This site on peptidoglycan-associated lipoprotein poses a mixed chemical problem. Its largely helical surface sets arginines and glutamates beside exposed nonpolar side chains, and the binder, an antibody Fv, has to accommodate both. All structures and binding outcomes here are computed predictions, and none comes from an assay.

Target: MLDPFNPQSILAKQRSVYFDFNSFTVSEQYRGLVETHGKYLASTPQQRVVIEGNTDARGGSEYNLALGQRRAEAVRRMLTLLGVSDTQVETISLGKEKPKALGNTDADYAENRRADFNYKR

Starting Fv: VH: QVQLVQSGAEVKKPGSSVKVSCKASGYTFKKHAIHWVRQAPGQGLEWMGEIVPKYNAADYNQRFKGRVTITADESTSTAYMELSSLRSEDTAVYYCAREALPNLIVLDIWGQGTLVTVSS VL: DIVMTQTPLSLSVTPGQPASISCRSSQSLLFFLDLYELHWYLQKPGQSPQLLIYEASNRASGVPDRFSGSGSGTDFTLKISRVEAEDVGVYYCMQGLELPLTFGQGTKLEIK

Here is the predicted structure of the unmutated complex.
Amino acid sequence: MLDPFNPQSILAKQRSVYFDFNSFTVSEQYRGLVETHGKYLASTPQQRVVIEGNTDARGGSEYNLALGQRRAEAVRRMLTLLGVSDTQVETISLGKEKPKALGNTDADYAENRRADFNYKR
Amino acid sequence: QVQLVQSGAEVKKPGSSVKVSCKASGYTFKKHAIHWVRQAPGQGLEWMGEIVPKYNAADYNQRFKGRVTITADESTSTAYMELSSLRSEDTAVYYCAREALPNLIVLDIWGQGTLVTVSS
Amino acid sequence: DIVMTQTPLSLSVTPGQPASISCRSSQSLLFFLDLYELHWYLQKPGQSPQLLIYEASNRASGVPDRFSGSGSGTDFTLKISRVEAEDVGVYYCMQGLELPLTFGQGTKLEIK
């Protein structure tokens, strides 16, 4: 049922959490998304995931690398509290270097302030 | 054991700079952020900034931005905080502190503190 | 910035009696589930601060069980069930939810 490699699975369809400006707090609306991934990972000890932290283009590269890492680590910590093993989860920061949206509108910035679940096989 | 050892006390004139070192031992330096906190005589604690060693990336309290530079040298397991354009109000004990294990932003190990006195 | 407010700012206690320190934050410190990023430090005279309680209620390694923390949301309490002479110093709460990290003003505990 839950399979992150099946494009029809909720794990494939809902694999990003989004953040407010300068924040690494995962808001309440994403709690269910993180719990779904956490339950799957906890029940599948061999499955690995890379949590990729991202920022919008505002601010310097150094600041955004640090913020991206904080975003990825917040998700990792939520996963470990749900029983996911530390060995299943890797974090990386992409800072502002891999934008999803290329424009400079508020909506584009919001689209880039995210952490992505990147499952590995 | 895990410890942070800071450089010795300094007396500085207004307008000069100070650079405080914080040498870490007993743990994997790259895995823990280092924070800097100061305490003026008889006063409370004030966060100055942090460095994330994985990316050698610093973040600063806006109250100090422009005057504070935080760096790290992985080869010596040492963090540094430099405060420029010193004023008498910068007289304080400066602490480095280690952030606990992964993304628990709590300061579990503190250096012994470095007194910086700024006087004419 | 999250503002942290401690009460009282000074506390004088007879040895063997309980002590209680309150910390209030300007916004909820909830991280996830029932974990709050509220931490307590003790700074003994002439020493660096030391971690006492993390995430509202967990004692740091080596901290006696006469120290306990509680609270949720924006209101947190540190209790010492029976104060001893070695407990003298200044107690600080700190929030670790967001940067900049912010501390309460401190509560000086003295023995009378």

Binder residues carry HC (heavy chain) or LC (light chain), and unprefixed residues belong to the target. Numbering is sequential along each chain. Each candidate is built on, and compared with, the best design so far, called the reference.

The first candidate combines HC A57V and HC E99N. HC A57, in CDR-H2, rests against E62 and A66, while HC E99, in CDR-H3, forms a salt bridge with R70. The predicted change in binding is a decrease. The valine adds contact with Y63, but the asparagine finds no steady partner, and HC K54 and HC Y55 lose their hydrogen bonds to the target backbone. The missing salt bridge is a plausible cause, though either replacement could contribute.

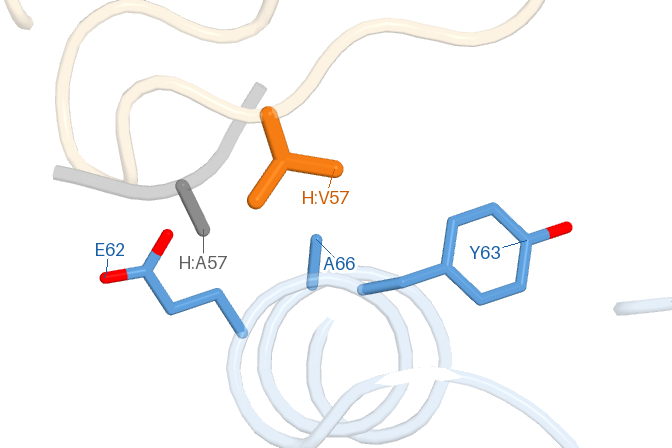
HC A57V beside E62, Y63 and A66, with the old side chain gray, the new one orange and target residues blue. These views use one predicted model apiece and draw its polar contacts as dashes; only those that persist from model to model count as bonds in the text.

Next come HC K54S and LC F31E. The lysine hydrogen-bonds to the T91 backbone, and the CDR-L1 phenylalanine lies across A74, R77, M78 and L81. Under this variant, interaction with the target is predicted to be strongly disfavoured. No reliable bound arrangement emerges. Placing a carboxylate on a mostly nonpolar patch is probably costly, but its effect cannot be separated from the serine's.

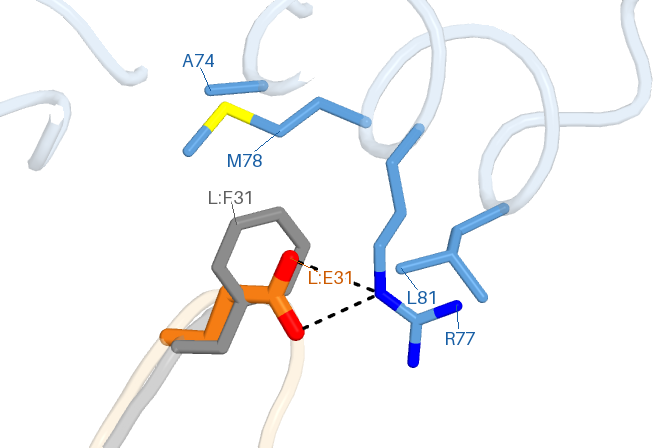
LC F31E with A74, R77, M78 and L81.

HC N56S shortens a CDR-H2 residue that only grazes E62. Predicted affinity after the replacement is essentially unchanged, and the starting design remains the reference. The serine is just as marginal a contact, which suggests that neither side chain contributes much.

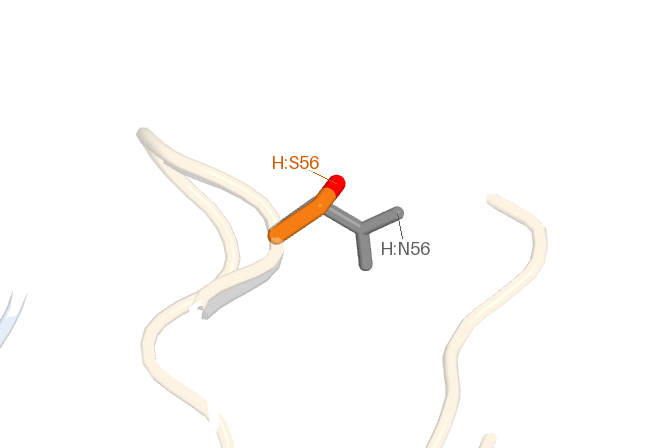
Close-up of HC N56S.

LC L30N and LC F32A both alter CDR-L1. The leucine hardly reaches R31, whereas the phenylalanine sits against R31, M78, L81 and L82. In the prediction, the pair seems to diminish affinity greatly. The asparagine gains a hydrogen bond to R31, but the alanine keeps only M78, and LC F31 loses L81. One new polar contact probably cannot repay so much lost hydrophobic packing.

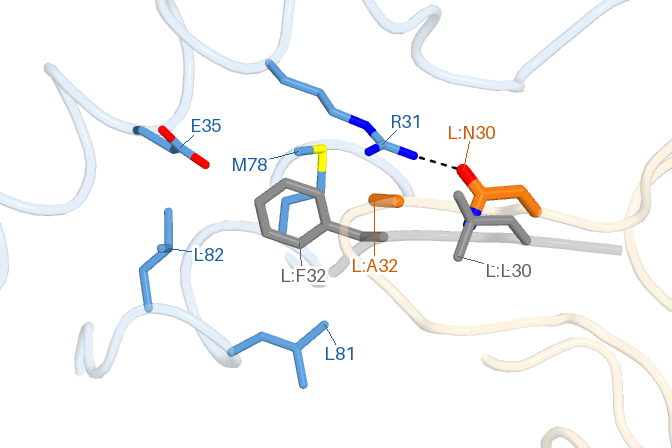
LC F32A and LC L30N with R31, E35, M78, L81 and L82.

HC A57H is paired with LC E98I. The alanine touches E62 and A66, and the CDR-L3 glutamate brushes F24. The computed outcome is a loss of binding. The histidine adds Y63, the isoleucine skims T25, and the hydrogen bonds to the T91 and S93 backbone disappear again. Both candidates that enlarge HC A57 share this loss, so bulk here may displace CDR-H2, although neither tests it alone.

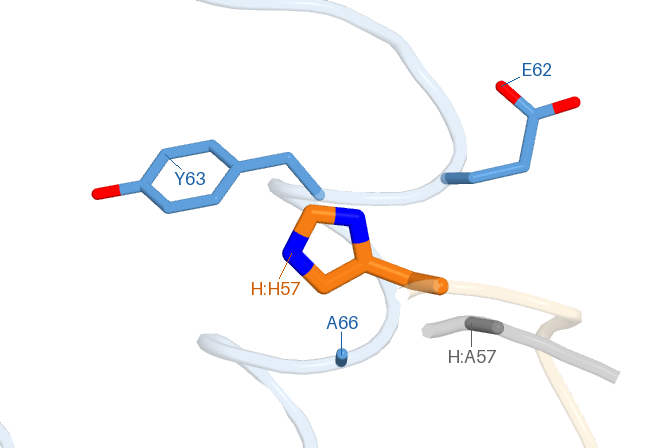
HC A57H with E62, Y63 and A66.

LC L30Y puts an aromatic ring in place of the leucine at the fringe of R31. Introduced into this binder, it is a predicted improvement for binding and becomes the reference. The tyrosine now lies against R31. A broad, polarizable ring suits the flat guanidinium group and long aliphatic stem of arginine, which likely explains the gain.

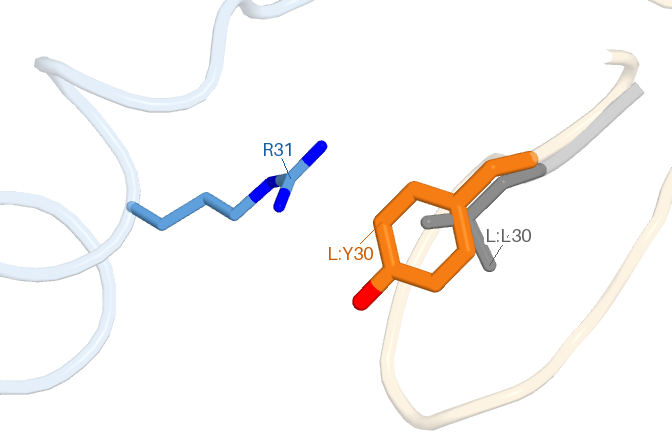
LC L30Y beside R31.

HC N103K replaces a CDR-H3 asparagine that hydrogen-bonds to R70 and leans on E73. The modelled change in binding is an increase, and the lysine is carried forward. Both old contacts vanish, the lysine sits near the similarly charged R77, and HC L104 loses its contact with that arginine. Meanwhile HC V52 gains Q69 and HC P102 gains T80. The loops may settle more favourably, but the contacts do not clearly explain the result.

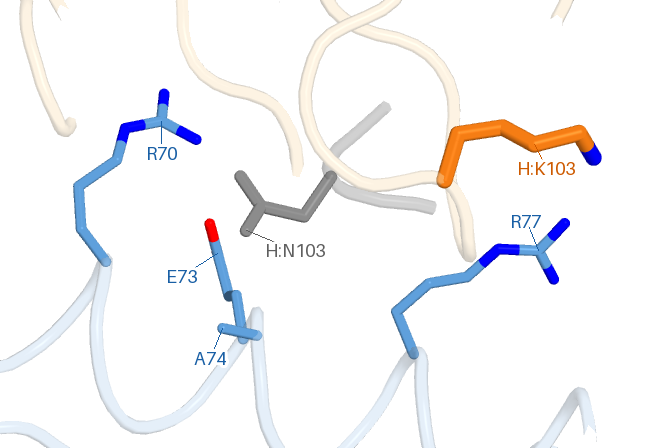
HC N103K with R70, E73, A74 and R77.

HC Y55R exchanges a CDR-H2 tyrosine that contacts L65, Q69 and S93 and hydrogen-bonds to the S93 backbone. With this variant, interaction is expected to be heavily disfavoured. The arginine retains L65 and Q69 but bonds to the T91 backbone instead, while HC V52 loses A66 and HC A57 loses E62. The rigid ring may seat the loop between helix and strand in a way that a flexible side chain cannot.

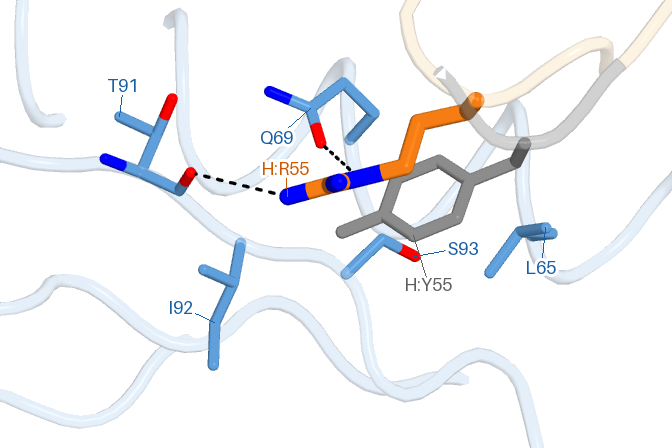
HC Y55R with L65, Q69, T91, I92 and S93.

LC L99H changes a CDR-L3 leucine in faint contact with F24 and R70. Computed affinity after the replacement is reduced. The histidine settles against F24, but HC L104 loses its own contact there. Trading a nonpolar partner for a more polar one may suit that phenylalanine poorly.

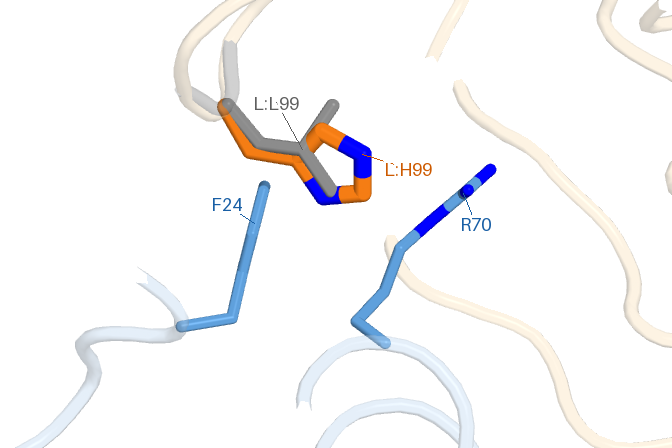
LC L99H with F24 and R70.

HC E50D and HC E99Q alter the two glutamates that form salt bridges with R70. Together they seem to diminish predicted affinity sharply. The aspartate keeps its bridge, the neutral glutamine makes no lasting contact, and neighbouring CDR-H3 contacts rearrange. Both candidates that neutralize HC E99 fare worse, which points to its charge, although each carries a second replacement.

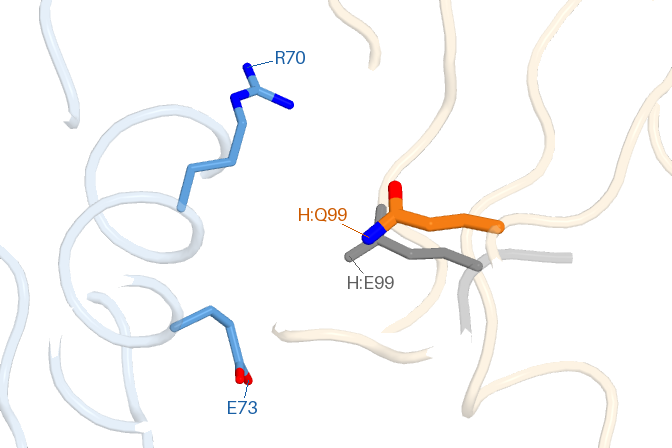
HC E99Q with R70 and E73.

HC N56Y brings a large ring to the position that grazes E62. The predicted outcome is no real change in binding, so the reference stands. The tyrosine still scarcely meets E62, while HC Y55 gains I92 and HC P102 loses T80. With both serine and tyrosine tolerated, this position appears peripheral.

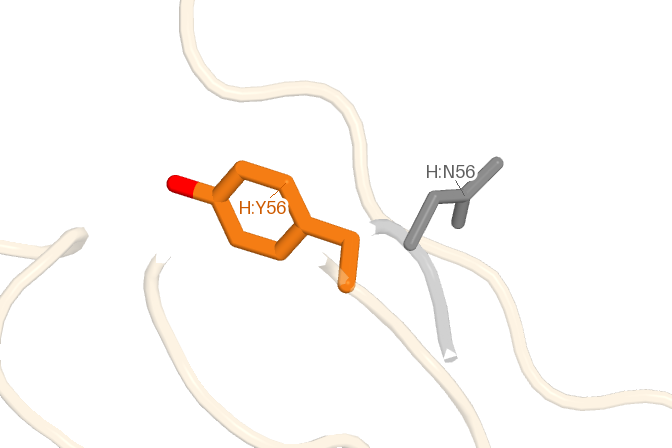
Close-up of HC N56Y.

LC F32R comes with LC L33I. In the reference, the phenylalanine contacts R31, E35, M78, L81 and L82, and the leucine also covers L81 and L82. In this binder, the pair is a large setback for modelled binding. The arginine holds only L81 and L82, and the isoleucine leaves both for a glancing contact with R31. Poorer coverage of the hydrophobic patch is the likely cost, and both replacements may share in it.

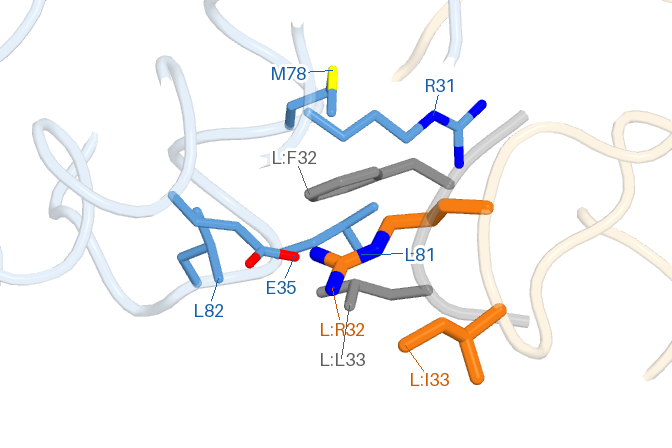
LC F32R and LC L33I with R31, E35, M78, L81 and L82.

LC F31L substitutes a smaller nonpolar side chain for the ring spanning A74, R77, M78 and L81. The computed change in binding is a large decrease. The leucine only brushes R77, and a new hydrogen bond from HC H35 to R70 does not compensate. Hydrophobicity alone appears insufficient here without the reach and flat face of the ring.

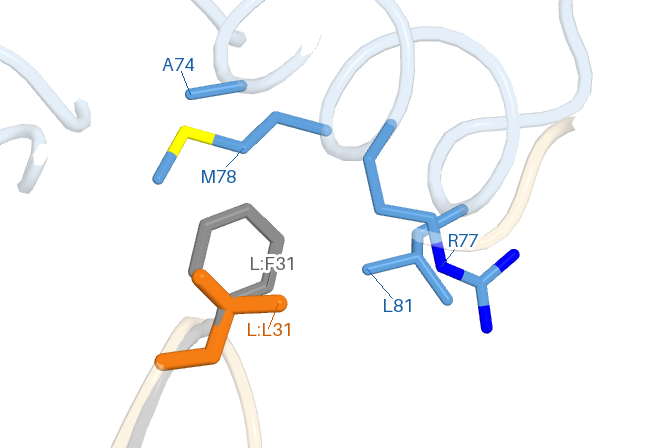
LC F31L with A74, R77, M78 and L81.

HC V52F is combined with LC L35Q. The CDR-H2 valine touches A66 and Q69, and the CDR-L1 leucine touches L81. Under this variant, interaction is predicted to be favoured, and both replacements enter the reference. The phenylalanine keeps the valine's contacts and extends to R70, the glutamine still meets L81, and HC Y55 gains a hydrogen bond to Q69. Fuller packing along the helix is a reasonable explanation, but neither replacement is tested alone.

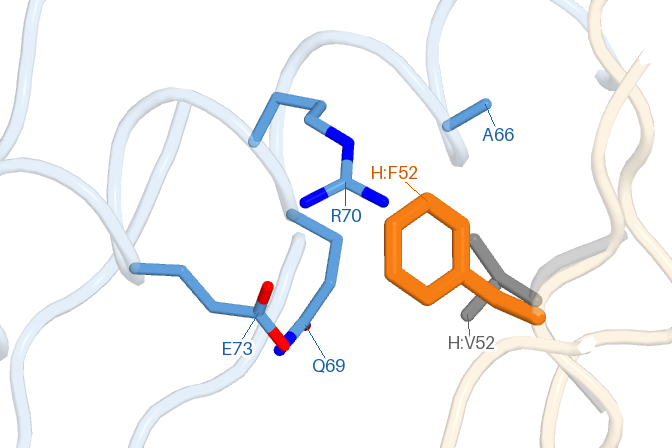
HC V52F with A66, Q69, R70 and E73.

LC F32R, now by itself, replaces the ring that contacts R31, E35, M78, L81 and L82. Predicted affinity afterwards is greatly reduced. No dependable pose is obtained, so new contacts cannot be assigned. The arginine is enough to cause a loss without LC L33I, probably because it puts a charge against nonpolar side chains and close to R31.

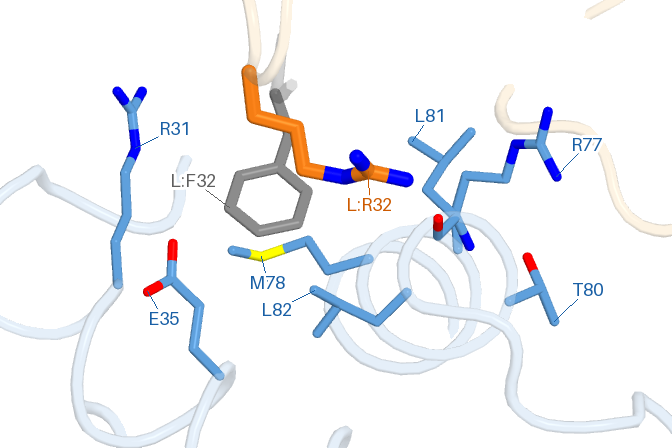
LC F32R laid onto the reference pose, with R31, E35, R77, M78, T80, L81 and L82.

The best design overall carries LC L30Y, HC N103K, HC V52F and LC L35Q. Its interface is modelled with confidence, and it is predicted to bind far better than the start.

Final Fv: VH: QVQLVQSGAEVKKPGSSVKVSCKASGYTFKKHAIHWVRQAPGQGLEWMGEIFPKYNAADYNQRFKGRVTITADESTSTAYMELSSLRSEDTAVYYCAREALPKLIVLDIWGQGTLVTVSS VL: DIVMTQTPLSLSVTPGQPASISCRSSQSLYFFLDQYELHWYLQKPGQSPQLLIYEASNRASGVPDRFSGSGSGTDFTLKISRVEAEDVGVYYCMQGLELPLTFGQGTKLEIK

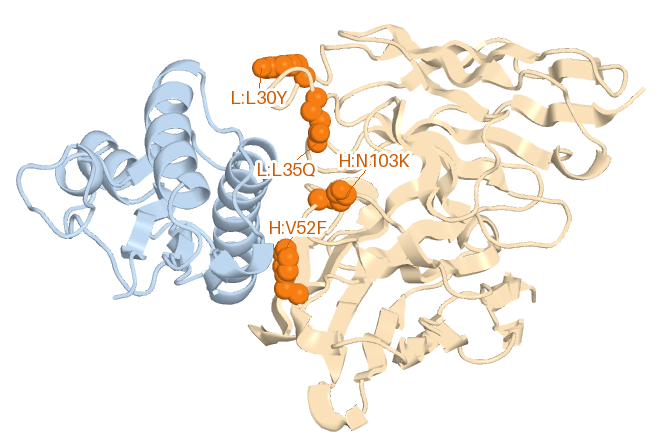
The whole final complex, with the target pale blue, the binder pale orange and side chains that differ from the start as orange spheres.

Against this target, the predictions favour an aromatic CDR-L1, with phenylalanines at LC 31 and LC 32 over the patch around M78 and L81, and tyrosine at LC 30 against R31. They also favour keeping the glutamates at HC 50 and HC 99 paired with R70, and tyrosine at HC 55 between the helix and the S93 backbone. Phenylalanine at HC 52 and glutamine at LC 35 are supported as a pair, lysine at HC 103 helps for unclear reasons, and HC 56 tolerates both small and large side chains. The predictions argue against shrinking or charging the CDR-L1 phenylalanines, and against arginine at HC 55 or histidine at LC 99. With less certainty, they also discourage neutralizing HC E99 or enlarging HC A57.